A glutamine on a helix of the target is the landmark of this site, approached by all three CDRs of the starting nanobody and by its framework. The target is a ubiquitin related modifier 1 family protein from Ruminiclostridium papyrosolvens, possibly a single domain of it.

Target sequence: MVNVEVSKAICDIGTRQIENSNITISEMLNLLSQESEVFRRNVFTEENEISSHILIFVNSSDYRAKGGADYVLNDNDDIKILALLGGG

Starting nanobody: QVQLQESGGGLVQAGGSLRLSCAASGSTSSIKTYGWYRQAPGKQRELVAVILNTGIMYADSVKGRFTISRDNAKNTVYLQMDSLRPEDTAVYYCNANTGVGRGEKYWGQGTQVTVSS

Predicted complex (target, then binder):
Amino acid sequence: MVNVEVSKAICDIGTRQIENSNITISEMLNLLSQESEVFRRNVFTEENEISSHILIFVNSSDYRAKGGADYVLNDNDDIKILALLGGG
Amino acid sequence: QVQLQESGGGLVQAGGSLRLSCAASGSTSSIKTYGWYRQAPGKQRELVAVILNTGIMYADSVKGRFTISRDNAKNTVYLQMDSLRPEDTAVYYCNANTGVGRGEKYWGQGTQVTVSS
């Protein structure tokens, strides 16, 4: 089971759990987008790329250090999704 | 070019079980995500469960009681609903999506689930 925490700066999802991991970060973002249109609009650009204003941490490490959006989730991973203030 | 047909709804006593089915037809190979949503009278439609690849996410209110699964050979998604409560009374909708955001979204017509106490 994977725990995902979404910053309130992005949307009101809060905390979610993903069962039967073995999906990628990209696929996880798709799951969350099914629940919240606000999440989808804030996280993805018009080109369906992850916005440069979004930070994703896997067990306190930036996901890009773990291979980026293709990182495959493992059981007991803790995911935090945050929004940068300003800039991109 | 995707059609979704729900079945399995009905009237059940609290504590009982129902299994919903959603048969997908048409261009089903393009589907990325299946989900179940529900809408009670006077309330907004809410996510119940969603499956993408092997990953599954549930609403907190149904976790531990409901199970989503799929049979890819039959292009069918199931929602096993156990320990039903009157608060689970709603129209349940099957949903399918072909992509993130900009993909096509498909909905079934819904099936009524009524849980009496």

Numbering runs sequentially along each chain and follows no antibody scheme. All structures and outcomes here are computed, and nothing has been measured in a lab.

That glutamine, target Q34, starts out against binder T33, Y37, V50 and N97. Nearby, CDR2 lies along a target strand, pairing the backbone of binder I56 with that of target E19.

A first look at G55R+I56W+Y58W predicts a large loss of binding. In the parent sequence, meaning the best design so far, G55 grazes target residues including I23 and L31, while I56 and Y58 meet target E19. The candidate has no reliable pose. Crowding along the strand is plausible, but no single mutation can be blamed.

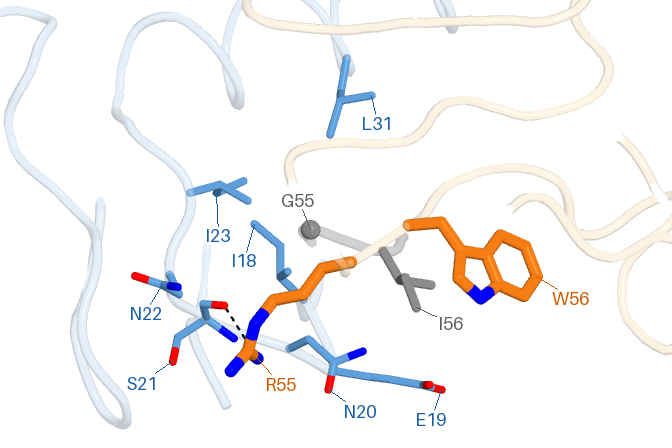
G55R and I56W near target I18, E19, I23 and L31, with old side chains gray, new ones orange and target residues blue. Only one of the repeated predictions is pictured each time, with dashes for its possible hydrogen bonds; the description keeps to bonds found in a majority of the models.

With G99N in place, predicted binding is about the same as for the parent sequence. This CDR3 position trades a faint touch on target Q34 for an equally faint one on target N48. The glycine stays.

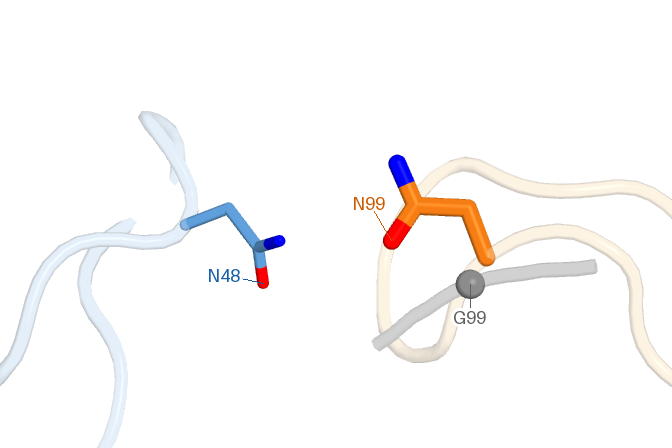
G99N beside target N48.

For the G55Y candidate, predicted binding strength shrinks sharply. The glycine lies close to both the target strand and target L31, and with tyrosine the nanobody cannot be placed with confidence. The likely reason is that an aromatic ring is too large for that gap.

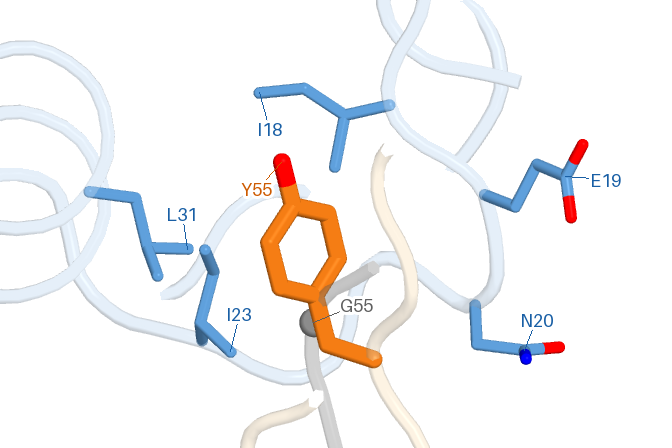
G55Y with target I18, E19, N20, I23 and L31.

Under T54N, the modelled interface becomes neither stronger nor weaker. Threonine and asparagine at this CDR2 position each make a hydrogen bond with target N20 that involves backbone, which may explain why either small polar residue serves. The parent sequence keeps T54.

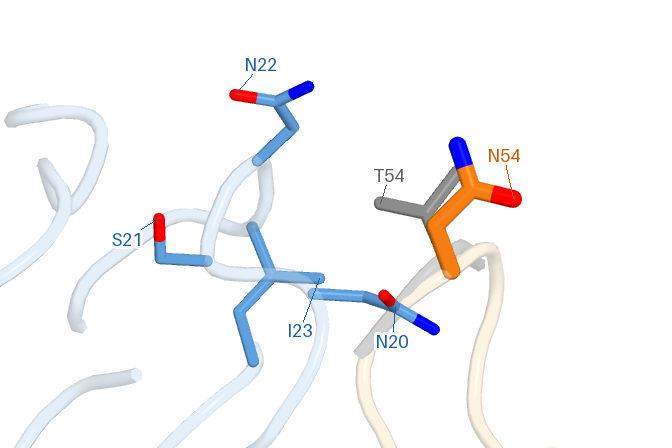
T54N with target N20, S21, N22 and I23.

As far as predicted binding goes, L52S+G99S+G101P is beneficial. In CDR3, P101 rests against target R40 and N48, where glycine only brushed R40, and S99 remains marginal at target Q34. In CDR2, S52 gives up leucine's packing on target E27 and L31. Binder T33 gains a hydrogen bond to target Q34, and binder L47 and T54 gain packing, while binder Y37 and N53 lose hydrogen bonds. Proline may stiffen the loop, but its share is not isolated. All three mutations enter the parent sequence.

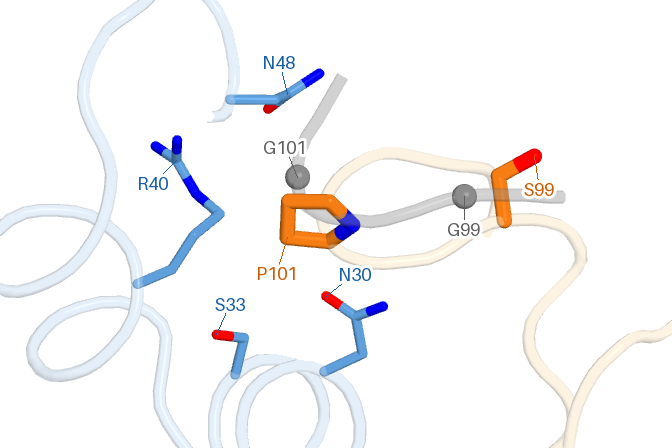
G101P and G99S with target N30, S33, R40 and N48.

A quick pass on N97R predicts that it hurts binding badly. In CDR3, N97 sits against target Q34, and arginine keeps that contact while adding a hydrogen bond to its backbone. However, binder K105 loses its own bond to that backbone, and binder L47 leaves target R16. The long side chain may displace more than it contributes.

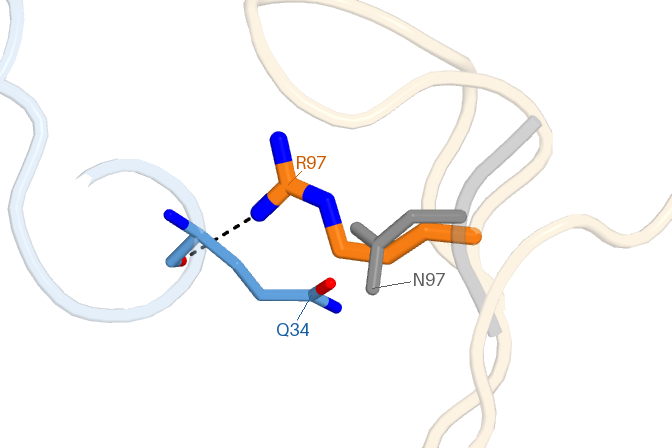
N97R beside target Q34.

With Y58W+P101Q+R102N in place, computed binding roughly matches the parent sequence. W58 preserves the backbone pairing with target Q17, though tyrosine's packing on target M1 and E19 goes. Q101 hydrogen-bonds to target N30 in place of proline's contacts with target R40 and N48. N102 removes a like-charge approach to target R40, but also a salt bridge to target E46. These changes may offset one another, and none is kept.

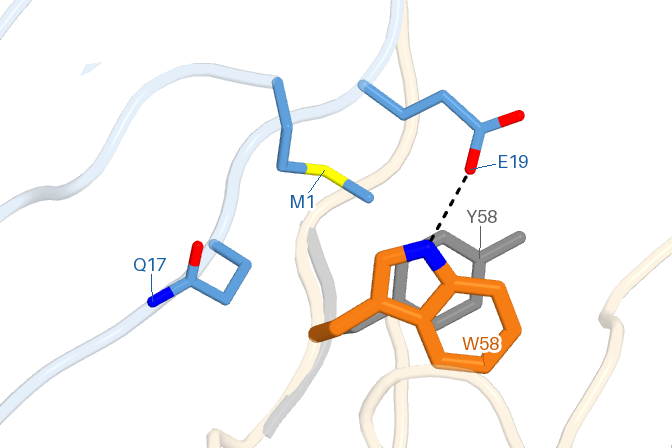
Y58W with target M1, Q17 and E19.

For the I56R candidate, the expected strength of binding grows. Both residues pair with the backbone of target E19 and lie against it, but arginine adds a salt bridge. A long, positive side chain seems well suited to this acidic spot on the strand. R56 is carried forward.

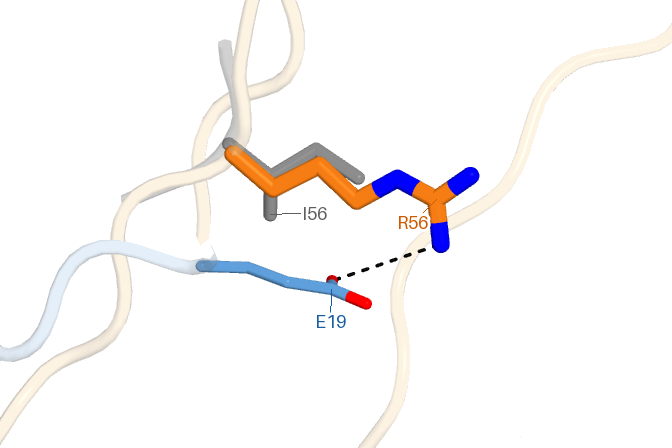
I56R beside target E19.

Under Y58F+A59R+N97D, the interface is predicted to become much weaker. F58 keeps the backbone bond to target Q17. R59 puts a positive charge near target R16, which alanine only skimmed, and D97 nearly loses the contact asparagine had with target Q34. Repulsion and looser packing could both contribute, despite new contacts from binder V50 and N95 to that glutamine.

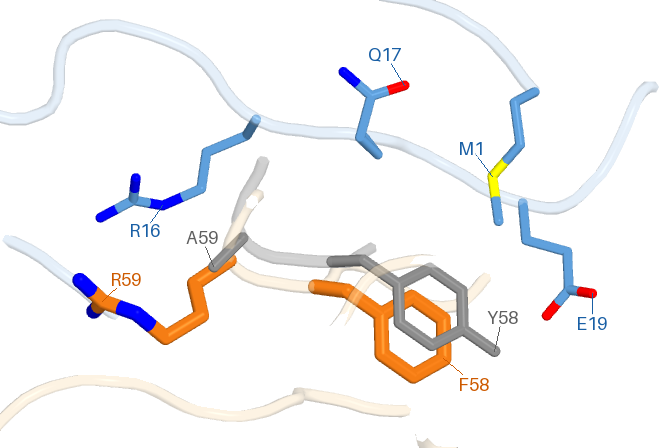
Y58F and A59R with target M1, R16, Q17 and E19.

As far as modelled binding goes, G55D+N97G+P101L is highly detrimental. In the parent sequence, G55 lightly touches target E19 and I23, N97 meets target Q34, and P101 now has no consistent contact. No dependable pose emerges for the candidate, so an acid near target E19 and the missing side chain at binder position 97 are only suspects.

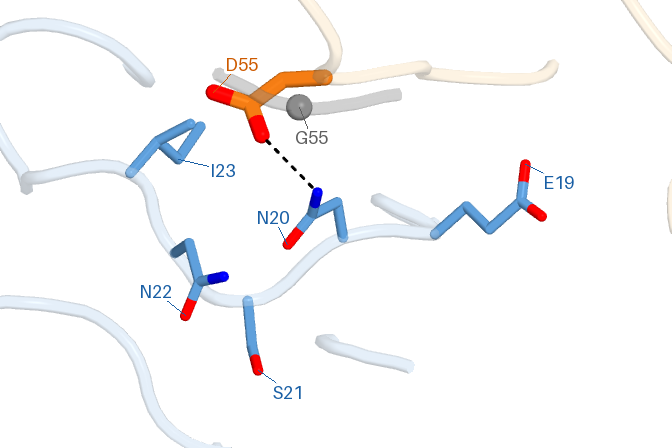
G55D with target E19, N20 and I23.

A quick check of G55L+Y58K+N97Q predicts severe harm to binding. The mutations replace the glycine beside target I23, the tyrosine against target M1 and the asparagine against target Q34. The resulting complex is too uncertain to read new contacts from, and the effects cannot be separated.

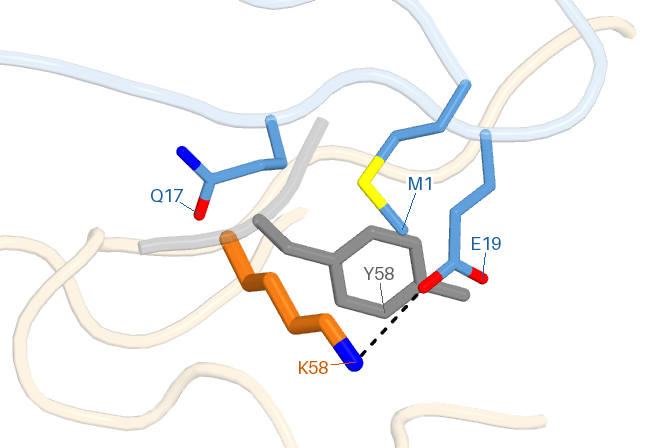
Y58K with target M1, Q17 and E19.

With G55V in place, predicted binding is stronger than for the parent sequence. Valine nestles against target I23 and L31, where glycine offered almost nothing. CDR3 also gains contacts, with V100 reaching target L31 and P101 meeting target N30 and S33, although binder T54 and M57 lose some packing. A compact hydrophobic group appears to fill a gap too small for tyrosine. Arginine, aspartate and leucine may be too long or too polar, but they appear only alongside other mutations. V55 joins the parent sequence.

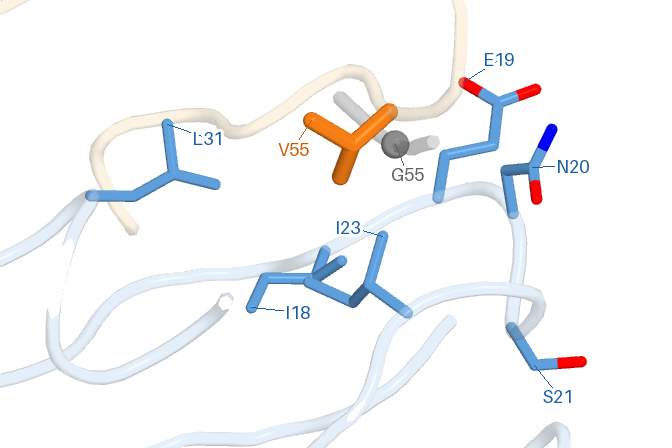
G55V with target I18, E19, I23 and L31.

For the R56G candidate, computed binding strength falls steeply. The backbone bond to target E19 survives, but the side-chain packing goes, and binder V55 and V100 both come away from target L31. New contacts from binder Y58 to target E19 do not make up for it. The salt bridge is not seen in this parent sequence, so lost packing and a more flexible backbone are the likelier causes.

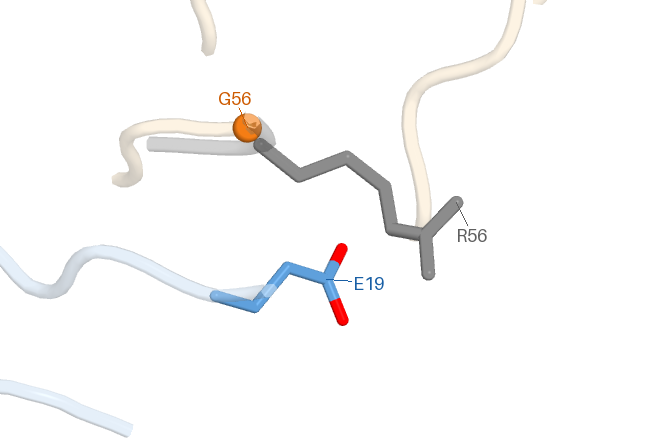
R56G beside target E19.

Under V50R+M57Y+R102G, the modelled interface becomes far weaker. In the parent sequence, M57 tucks against target R16, I18 and L32, V50 skims target L31 and Q34, and R102 lies on target R40. The candidate finds no convincing placement. A rigid ring replacing flexible methionine, or a large charged group near target L31, could each be responsible.

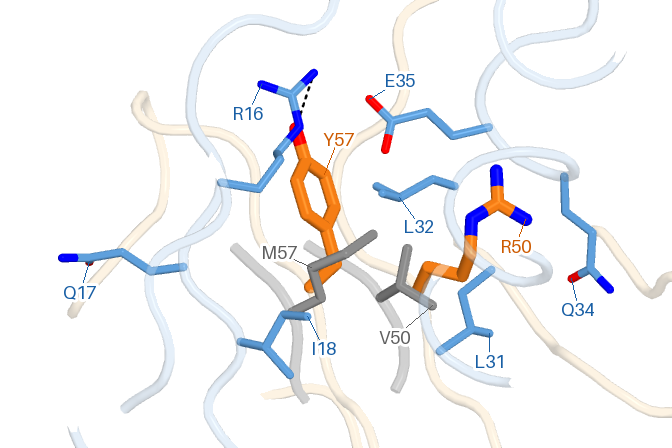
M57Y and V50R with target R16, I18, L31, L32 and Q34.

As far as predicted binding goes, N97T is detrimental. Threonine keeps no steady hold on the target, whereas asparagine packs against target Q34. Binder V55 and V100 also lose target L31, and binder P101 loses target N30. Since arginine fares poorly here too, the position seems to depend on asparagine's particular reach and shape.

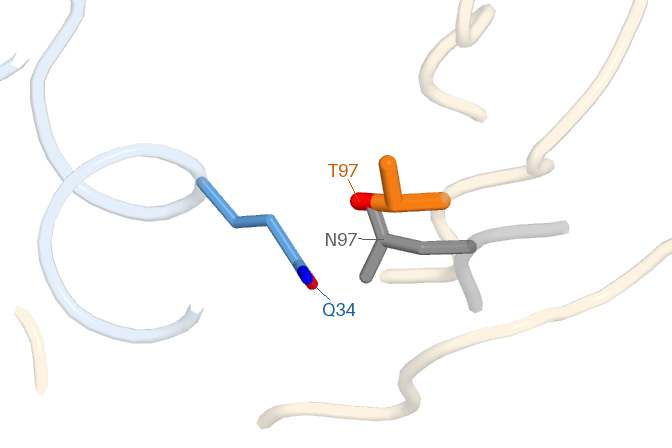
N97T beside target Q34.

A quick pass on T33Y points to a large predicted loss of binding. In CDR1, threonine both touches target Q34 and hydrogen-bonds to it. Tyrosine packs against target L31 and Q34 but lacks that bond. Although binder N97 gains a hydrogen bond to the glutamine, CDR3 loses packing on target N30, L31 and S33, suggesting that the ring pushes the loop off the helix.

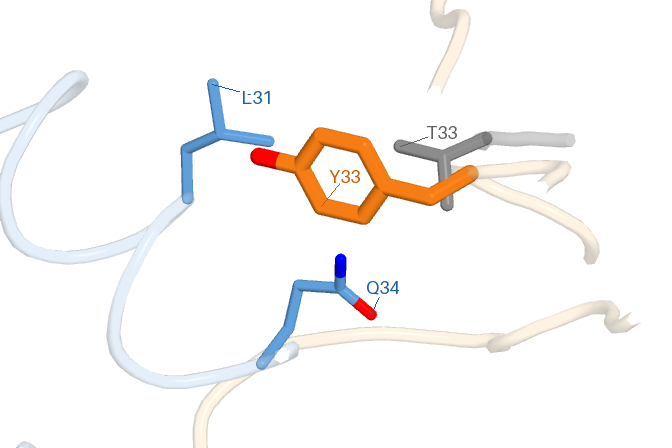
T33Y with target L31 and Q34.

With V55G+R56I+P101G in place, expected binding is far weaker than for the parent sequence. These mutations restore the starting residues. G55 only grazes target I23 and L31, G101 gives up proline's packing on target N30 and S33, and I56 keeps its contacts with target E19 but has no charge. The result agrees with the separate gains from G55V and I56R, while leaving proline's own contribution unresolved.

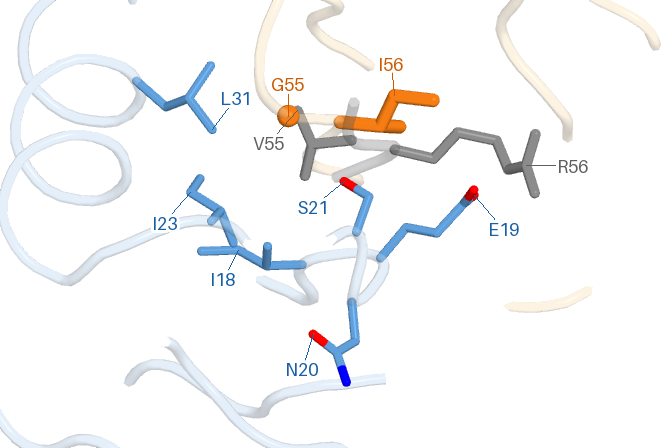
R56I and V55G with target I18, E19, I23 and L31.

The best design overall is L52S+G55V+I56R+G99S+G101P. It is predicted to bind far better than the starting nanobody, with a confidently modelled interface.

Final sequence: QVQLQESGGGLVQAGGSLRLSCAASGSTSSIKTYGWYRQAPGKQRELVAVISNTVRMYADSVKGRFTISRDNAKNTVYLQMDSLRPEDTAVYYCNANTSVPRGEKYWGQGTQVTVSS

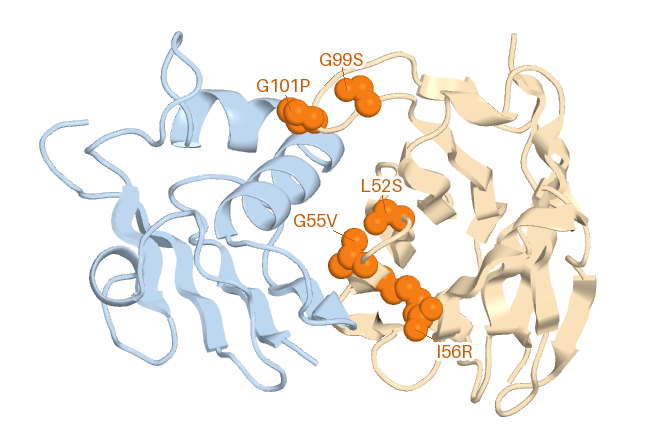
The whole final complex, with the target pale blue, the binder pale orange and side chains that differ from the start as orange spheres.

The predictions favor a binder that holds the target's strand and helix together. Along the strand, binder positions 56 and 58 pair with the backbones of target E19 and Q17. Position 56 does best with a long, positive side chain, and position 58 appears to accept tyrosine or tryptophan. Position 55 favors a compact hydrophobic residue against target I23 and L31. Binder M57 covers target I18 and L32, though it is never varied alone.

At the helix, the predictions favor small polar residues around target Q34, specifically binder T33 and N97, with binder K105 bonding to its backbone and binder V100 and P101 packing alongside. Binder positions 54 and 99 tolerate asparagine, and 101 and 102 show some latitude. The clearest things to avoid in the binder are a bulky ring at 33 or 55, glycine at 56 and replacement of N97. Arginine at 50 or 59 is also suspect, on the weaker evidence of combined mutations.